Engineer: The target is an anti-sigma factor antagonist from Succinatimonas, possibly just one domain of it, and the binder is an antibody Fv.

Target: MKITPENFEKYTILTVEGRVDATTAETFYTQTAEFLEKDNKPLLLDFSNLEYISSAGLRSVLKIAKNCQTKHLFFACFALQKPVADVFKFSGFNTIIKIFADKDSAIASLTC

Starting design: VH: EVQLVQSGAEVKKPGESLKISCKGSGYTFTDYFLHWVRQAPGQRLEWMGSIIPDFGVAAYNQKFKDRFVFSLDTSVSTAYLQISSLKAEDTAVYYCARSYDDYFDYWGQGTTVTVSS VL: DIQMTQSPSSVSASVGDRVTITCSASQGKSFILNWYQQKPGKAPKLLIYHTNKLQSGVPSRFSGSGSGTDFTLTISSLQPEDFATYYCQYLYAGIFTFGGGTKLEIK

Structure prediction before any mutation:
Amino acid sequence: MKITPENFEKYTILTVEGRVDATTAETFYTQTAEFLEKDNKPLLLDFSNLEYISSAGLRSVLKIAKNCQTKHLFFACFALQKPVADVFKFSGFNTIIKIFADKDSAIASLTC
Amino acid sequence: EVQLVQSGAEVKKPGESLKISCKGSGYTFTDYFLHWVRQAPGQRLEWMGSIIPDFGVAAYNQKFKDRFVFSLDTSVSTAYLQISSLKAEDTAVYYCARSYDDYFDYWGQGTTVTVSS
Amino acid sequence: DIQMTQSPSSVSASVGDRVTITCSASQGKSFILNWYQQKPGKAPKLLIYHTNKLQSGVPSRFSGSGSGTDFTLTISSLQPEDFATYYCQYLYAGIFTFGGGTKLEIK
């Protein structure tokens, strides 16, 4: 699992690559929490290279979403590959996590 | 010690409702997904769906979208399966199980439900 | 929905025999496959998780292997207490699917 940050003036994009499972979910959570604490800006997760997410990974996404909600910060995921998108849809996560088809759609939603 | 303890056996008539409980102990209840699994007499295990304790978000196997409702009370570390409008084909053993990383490491003892006229 | 084909549906074997059970999923690129043992009147018990990882307290005569859509549970030397029905469980796209089961009987 690899996380690559892009820090913009009004938001942060984190690109997540590989797998988020029980062995990586805590690292995923702690690294994203550090960006939220440091910059206190809207957070977008680029999942275009995320190949797999387990229940442990889903819980980490929920914890991140809860942190953003508490701080009144926009949070969304975008560009999910179909297997991962199906996990979010079937688990009901798409009803509590904002999910966009691509980066441009996610960024556009920040101004609405 | 991790335990999942389910409510006792039920004998019901068609059209009635029931609610099965599953109480977790020996672990942090909200850290784990809670699953329901059905096994009709002589049949395979069937995954019915899951519920996320923190948000109460339930996901149902398509086969079990109607008449089956998952709920929970995190203050007493208990999950519930409610079945309404019972049918004879609902006769089965119902199990709860937990998962952290997509395997069911602890199971309840099962609740036998018999639906007959 | 994912279809699981578990074979054989039943097997008769003697104590000390090597037993192999297979599961095949109808589709999927990302797999979690687990194996459970169920004795009559009892809840299932986890044996193998994530294809090949042995659950704590499970004897080392149980092993799992496989990749893609094809998976195997092996009992290297059958013991009297291994009479049970064995189920694979496949996870794809958030949906769990159990195989049809393999009933293991003594000759």

Where does the antibody sit?

Analyst: On a patch of helices and loops. Heavy CDR-H3 meets the target's A22, Y52, S54, S55, A56 and R59, while CDR-H2 and light CDR-L3 cover a largely hydrophobic surface around L62, F90, F93 and I96. Numbering is sequential along each chain, and residues not marked heavy or light are the target's. All structures and outcomes here come from a model's predictions, not from measurements.

Engineer: What does heavy F55Y do in CDR-H2?

Analyst: It scores level with the start. Tyrosine keeps the ring against L62 and also reaches I96, but the start remains the working design.

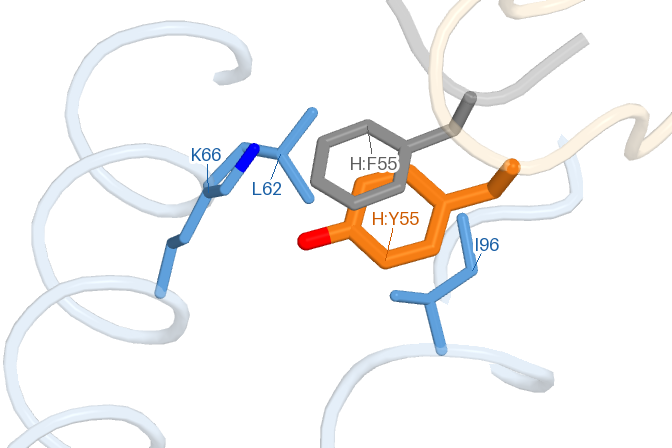
Heavy F55Y near target L62, K66 and I96, with the old side chain gray, the new one orange and target residues blue. Here and below, any dashes link polar atoms that lie close in one sampled model; only those that persist from model to model count as bonds in the text.

Engineer: And heavy F33I + light A93L?

Analyst: That pair is expected to hurt. In CDR-H1, isoleucine only grazes S55, where the ring rested, while in CDR-L3 leucine settles against P83, D86 and F90. Losing the ring may outweigh that gain, but neither swap is isolated.

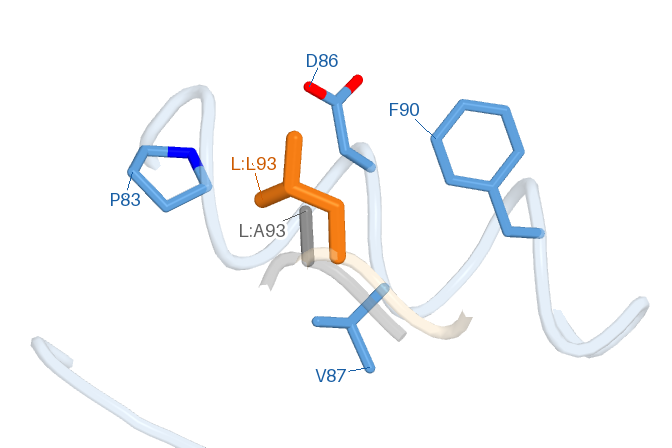
Light A93L with target P83, D86, V87 and F90.

Engineer: What about heavy F55Y + light G94A?

Analyst: This mutant is more likely to bind, by the model, and becomes the working design. The tyrosine lies against L62, K66 and I96. In CDR-L3, alanine's methyl meets V87 and F90, which glycine hardly reached. Since heavy F55Y alone changes little, the gain probably comes from filling that hydrophobic gap, or from the combination.

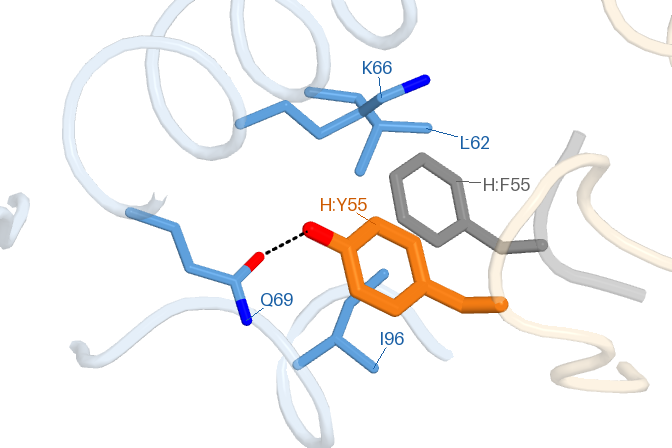
Heavy F55Y with target L62, K66, Q69 and I96.

Engineer: Suppose that tyrosine changes again, to give heavy Y55H.

Analyst: It scores about the same. The smaller ring loses K66 but still covers L62 and I96, which may be all this position needs.

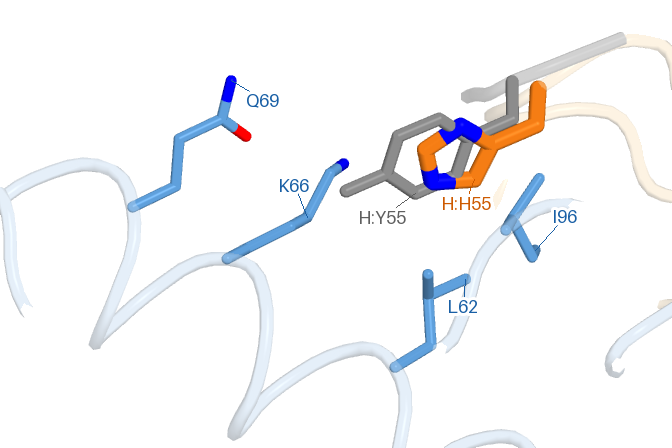
Heavy Y55H with target L62, K66, Q69 and I96.

Engineer: How does heavy D101G fare in CDR-H3?

Analyst: No real change is expected. Glycine gives up the hydrogen bond to S54 and the packing on A22. Other residues may compensate: light H50 reaches A22, and heavy Y100 hydrogen-bonds to K63.

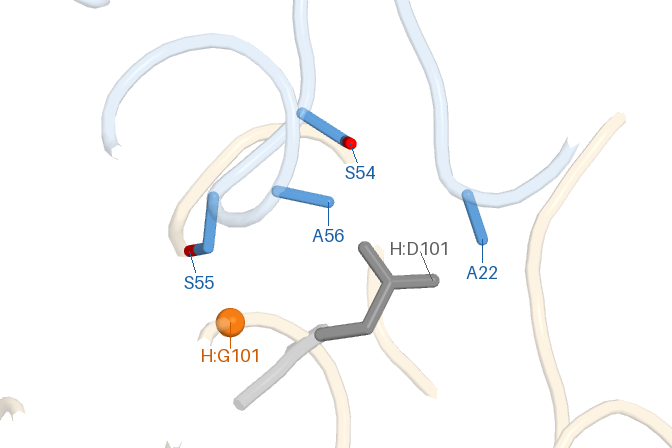
Heavy D101G with target A22, S54, S55 and A56.

Engineer: And heavy A59V, in CDR-H2?

Analyst: The model finds it equally likely to bind. Valine sits against S91 as alanine does, so the added bulk finds no new partner.

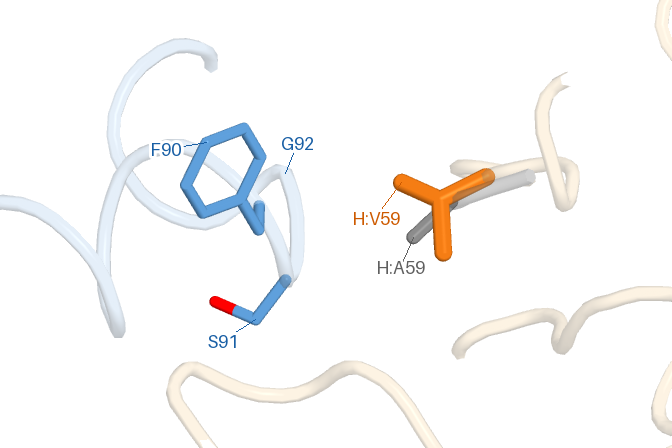
Heavy A59V with target F90, S91 and G92.

Engineer: What happens with heavy D102N, in CDR-H3?

Analyst: It scores far below the working design. Aspartate hydrogen-bonds to both the side chain and backbone of S55. Asparagine still bonds there and adds Y52, but heavy D54 loses its salt bridge to K66, and heavy Y100 its backbone bond to R59. The charged carboxylate, a stronger acceptor than an amide, may hold the whole pose in place.

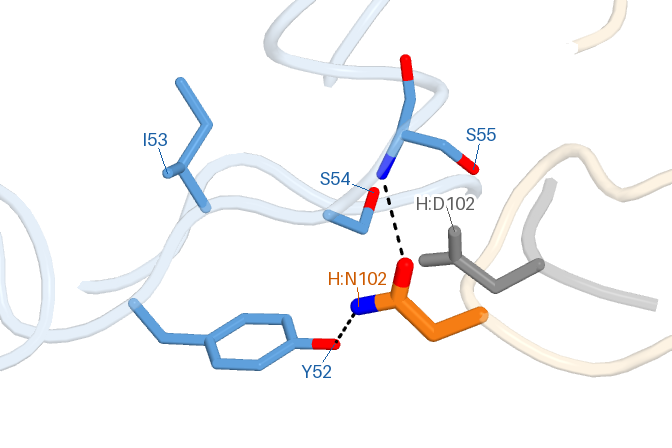
Heavy D102N with target Y52, I53, S54 and S55.

Engineer: What of heavy Y100R, in the same loop?

Analyst: Binding becomes less likely, by the model. Tyrosine packs against R59 and bonds to it through its backbone. With arginine, both contacts give way to backbone bonds with S55 and A56. A positive charge plausibly makes a poor neighbour for R59.

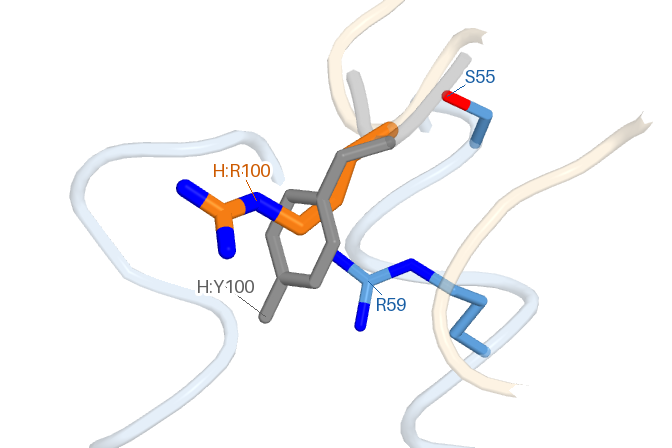
Heavy Y100R with target S55 and R59.

Engineer: Take heavy A59N + heavy D101F.

Analyst: These are expected to hurt badly. The model cannot place the antibody reliably, so the former contacts with S91 and around S54 have no counterpart to compare. Phenylalanine might crowd the site, but either swap could be responsible.

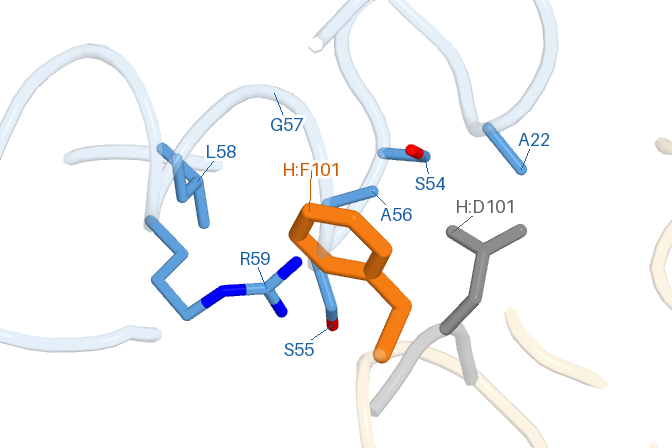
Heavy D101F laid onto the earlier design's pose, with target A22, S54, S55, A56 and R59.

Engineer: How about light A93M?

Analyst: It scores on a par with the working design. Methionine trades F90 for Y52 and V87, and light A94 also loses F90. The contacts seem to be redistributed without net gain.

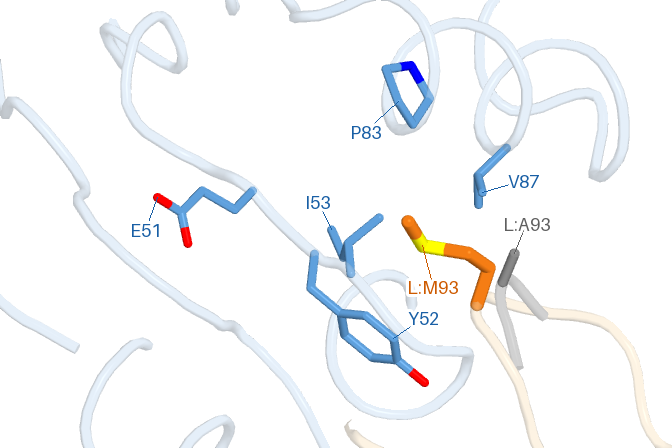
Light A93M, with the old binder laid onto the new pose, near target Y52, I53, P83 and V87.

Engineer: And heavy D101T + light F31W?

Analyst: This mutant scores below the working design. Threonine lies against A56 and R59 without bonding to S54, and heavy D102 loses its bonds to S55. That disturbance may explain the drop. Light position 31, in CDR-L1, has no stable target contact with either ring, though an indirect effect remains possible.

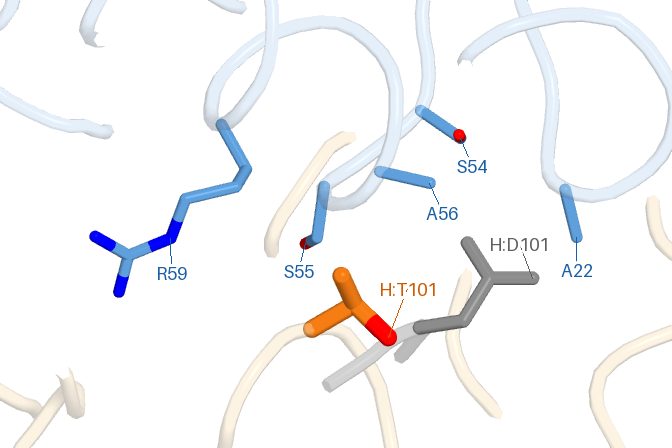
Heavy D101T with target A22, S54, S55, A56 and R59.

Engineer: What does heavy S99D do in CDR-H3?

Analyst: It scores far above the working design and replaces it. Serine makes no lasting contact, whereas aspartate hydrogen-bonds to S55 and, through its backbone, to R59. Heavy Y32 now packs against R59 in place of heavy Y100. A second carboxylate on S55 probably anchors the loop, even though heavy D101 ends up near the like-charged D21.

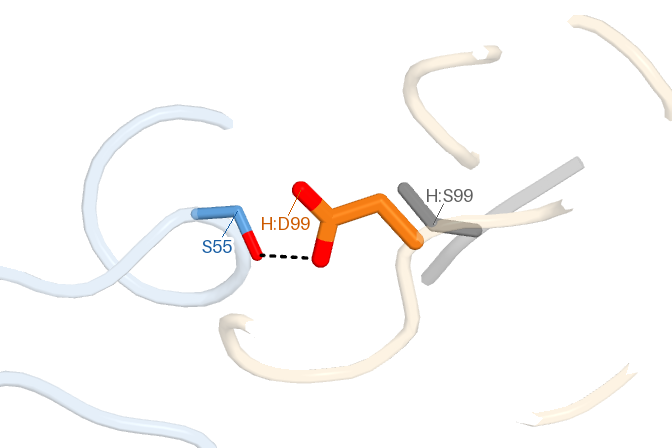
Heavy S99D with target S55.

Engineer: From there, what about light S30Y in CDR-L1?

Analyst: It is expected neither to help nor to hurt. Tyrosine reaches P83 where serine had no steady partner, but that contact seems too peripheral to matter.

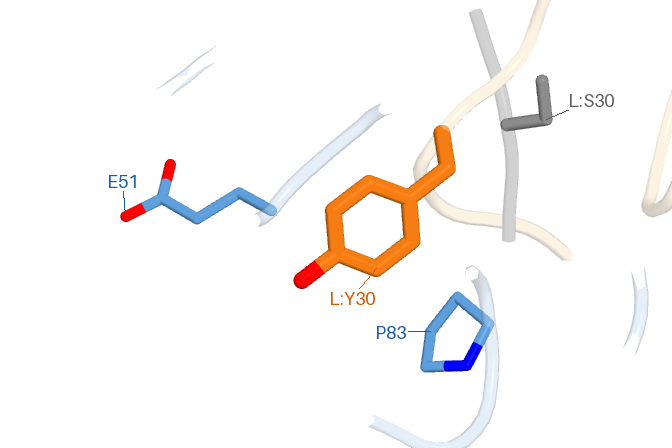
Light S30Y with target E51 and P83.

Engineer: And heavy D101E?

Analyst: The model rates it less likely to bind. Glutamate keeps the bonds to S54 and the A22 backbone, stays near D21, and exchanges packing on A56 for a bond to its backbone. The contacts don't explain the drop, though a longer side chain may fit less comfortably.

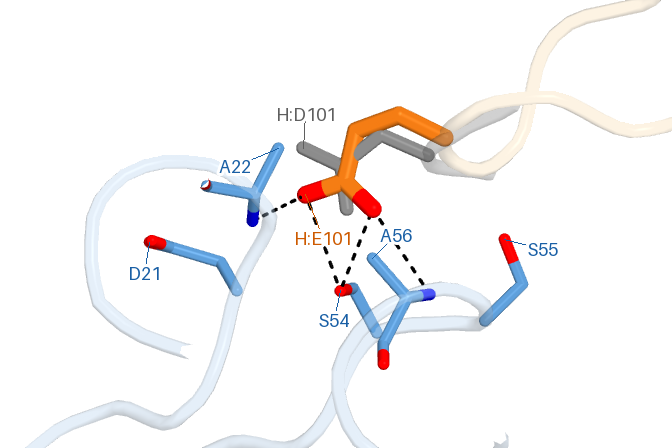
Heavy D101E with target D21, A22, S54, S55 and A56.

Engineer: How does the same swap go in CDR-H2, as heavy D54E?

Analyst: The mutant scores much the same. It loses packing against K66 but keeps the salt bridge, so either acid appears to serve.

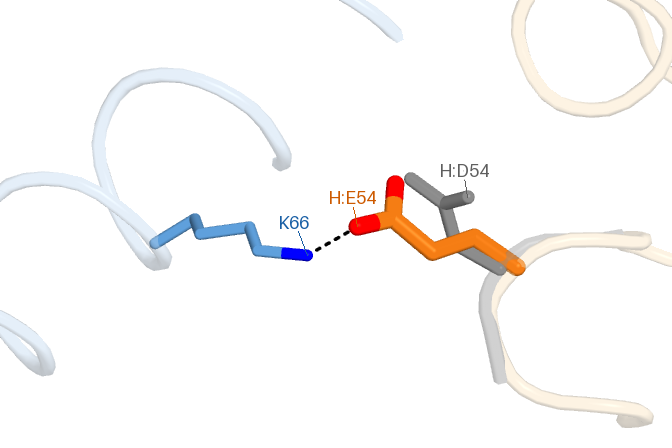
Heavy D54E with target K66.

Engineer: What about heavy F33W + light A93G?

Analyst: Predicted binding is essentially unchanged. Tryptophan keeps L58 and R59 while trading S55 and L62 for S91 and F93. Glycine loosens the packing on D86 and F90, and light Y92 gains a hydrogen bond to D86. The effects could be small or could cancel.

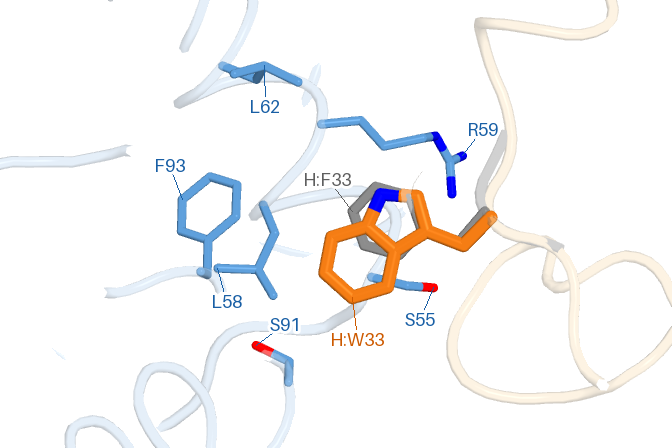
Heavy F33W with target S55, L58, R59, L62, S91 and F93.

Engineer: And heavy D54E + light S30Y together?

Analyst: They score level with the working design, as each does alone. The salt bridge to K66 persists, and the tyrosine again touches P83.

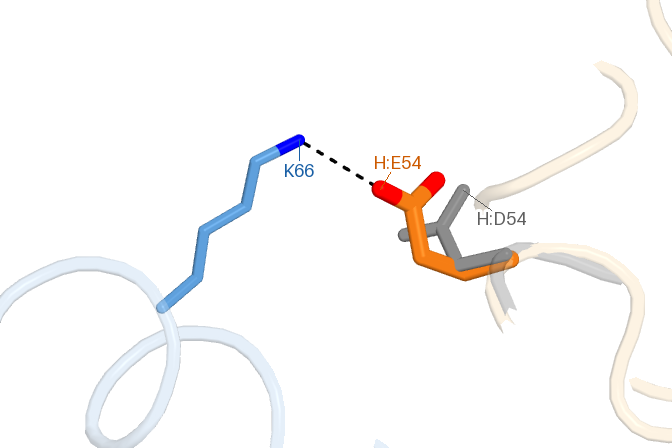
Heavy D54E with target K66.

Engineer: What happens with light S30Y + light I32A?

Analyst: The mutant is about as likely to bind, by the model. Alanine gives up isoleucine's contact with Y52, and the new tyrosine takes it over, so one CDR-L1 residue may stand in for another.

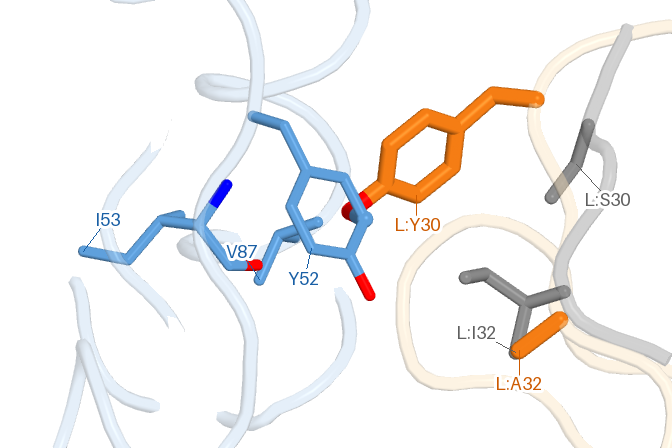
Light S30Y + light I32A with target Y52, I53 and V87.

Engineer: Which design comes out best overall?

Analyst: The one carrying heavy F55Y + heavy S99D + light G94A. It scores far above the start, and the model is confident of its interface.

Final design: VH: EVQLVQSGAEVKKPGESLKISCKGSGYTFTDYFLHWVRQAPGQRLEWMGSIIPDYGVAAYNQKFKDRFVFSLDTSVSTAYLQISSLKAEDTAVYYCARDYDDYFDYWGQGTTVTVSS VL: DIQMTQSPSSVSASVGDRVTITCSASQGKSFILNWYQQKPGKAPKLLIYHTNKLQSGVPSRFSGSGSGTDFTLTISSLQPEDFATYYCQYLYAAIFTFGGGTKLEIK

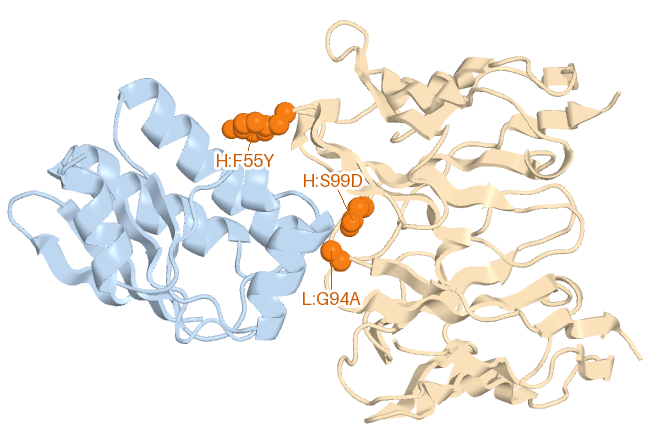
The whole final complex, with the target pale blue, the binder pale orange and the side chains that differ from the start as orange spheres.

Engineer: So what does this target want from a binder?

Analyst: The predictions chiefly favor aspartates at heavy 99 and 102, both hydrogen-bonding to the target's S55, with nearby backbone bonds to R59. Around that polar core, they favor rings at heavy 33 and 55 over the L58, L62 and I96 surface, and alanine at light 94 against V87, a gain seen only alongside heavy F55Y. Either acid at heavy 54 pairs with K66, and extra bulk at heavy 59 or light 30 brings no clear benefit.

The predictions argue against asparagine at heavy 102, arginine at heavy 100 and glutamate at heavy 101, where aspartate or, in an earlier design, glycine serves. Threonine or phenylalanine at heavy 101 and isoleucine at heavy 33 are also suspect, but each appears only with another swap.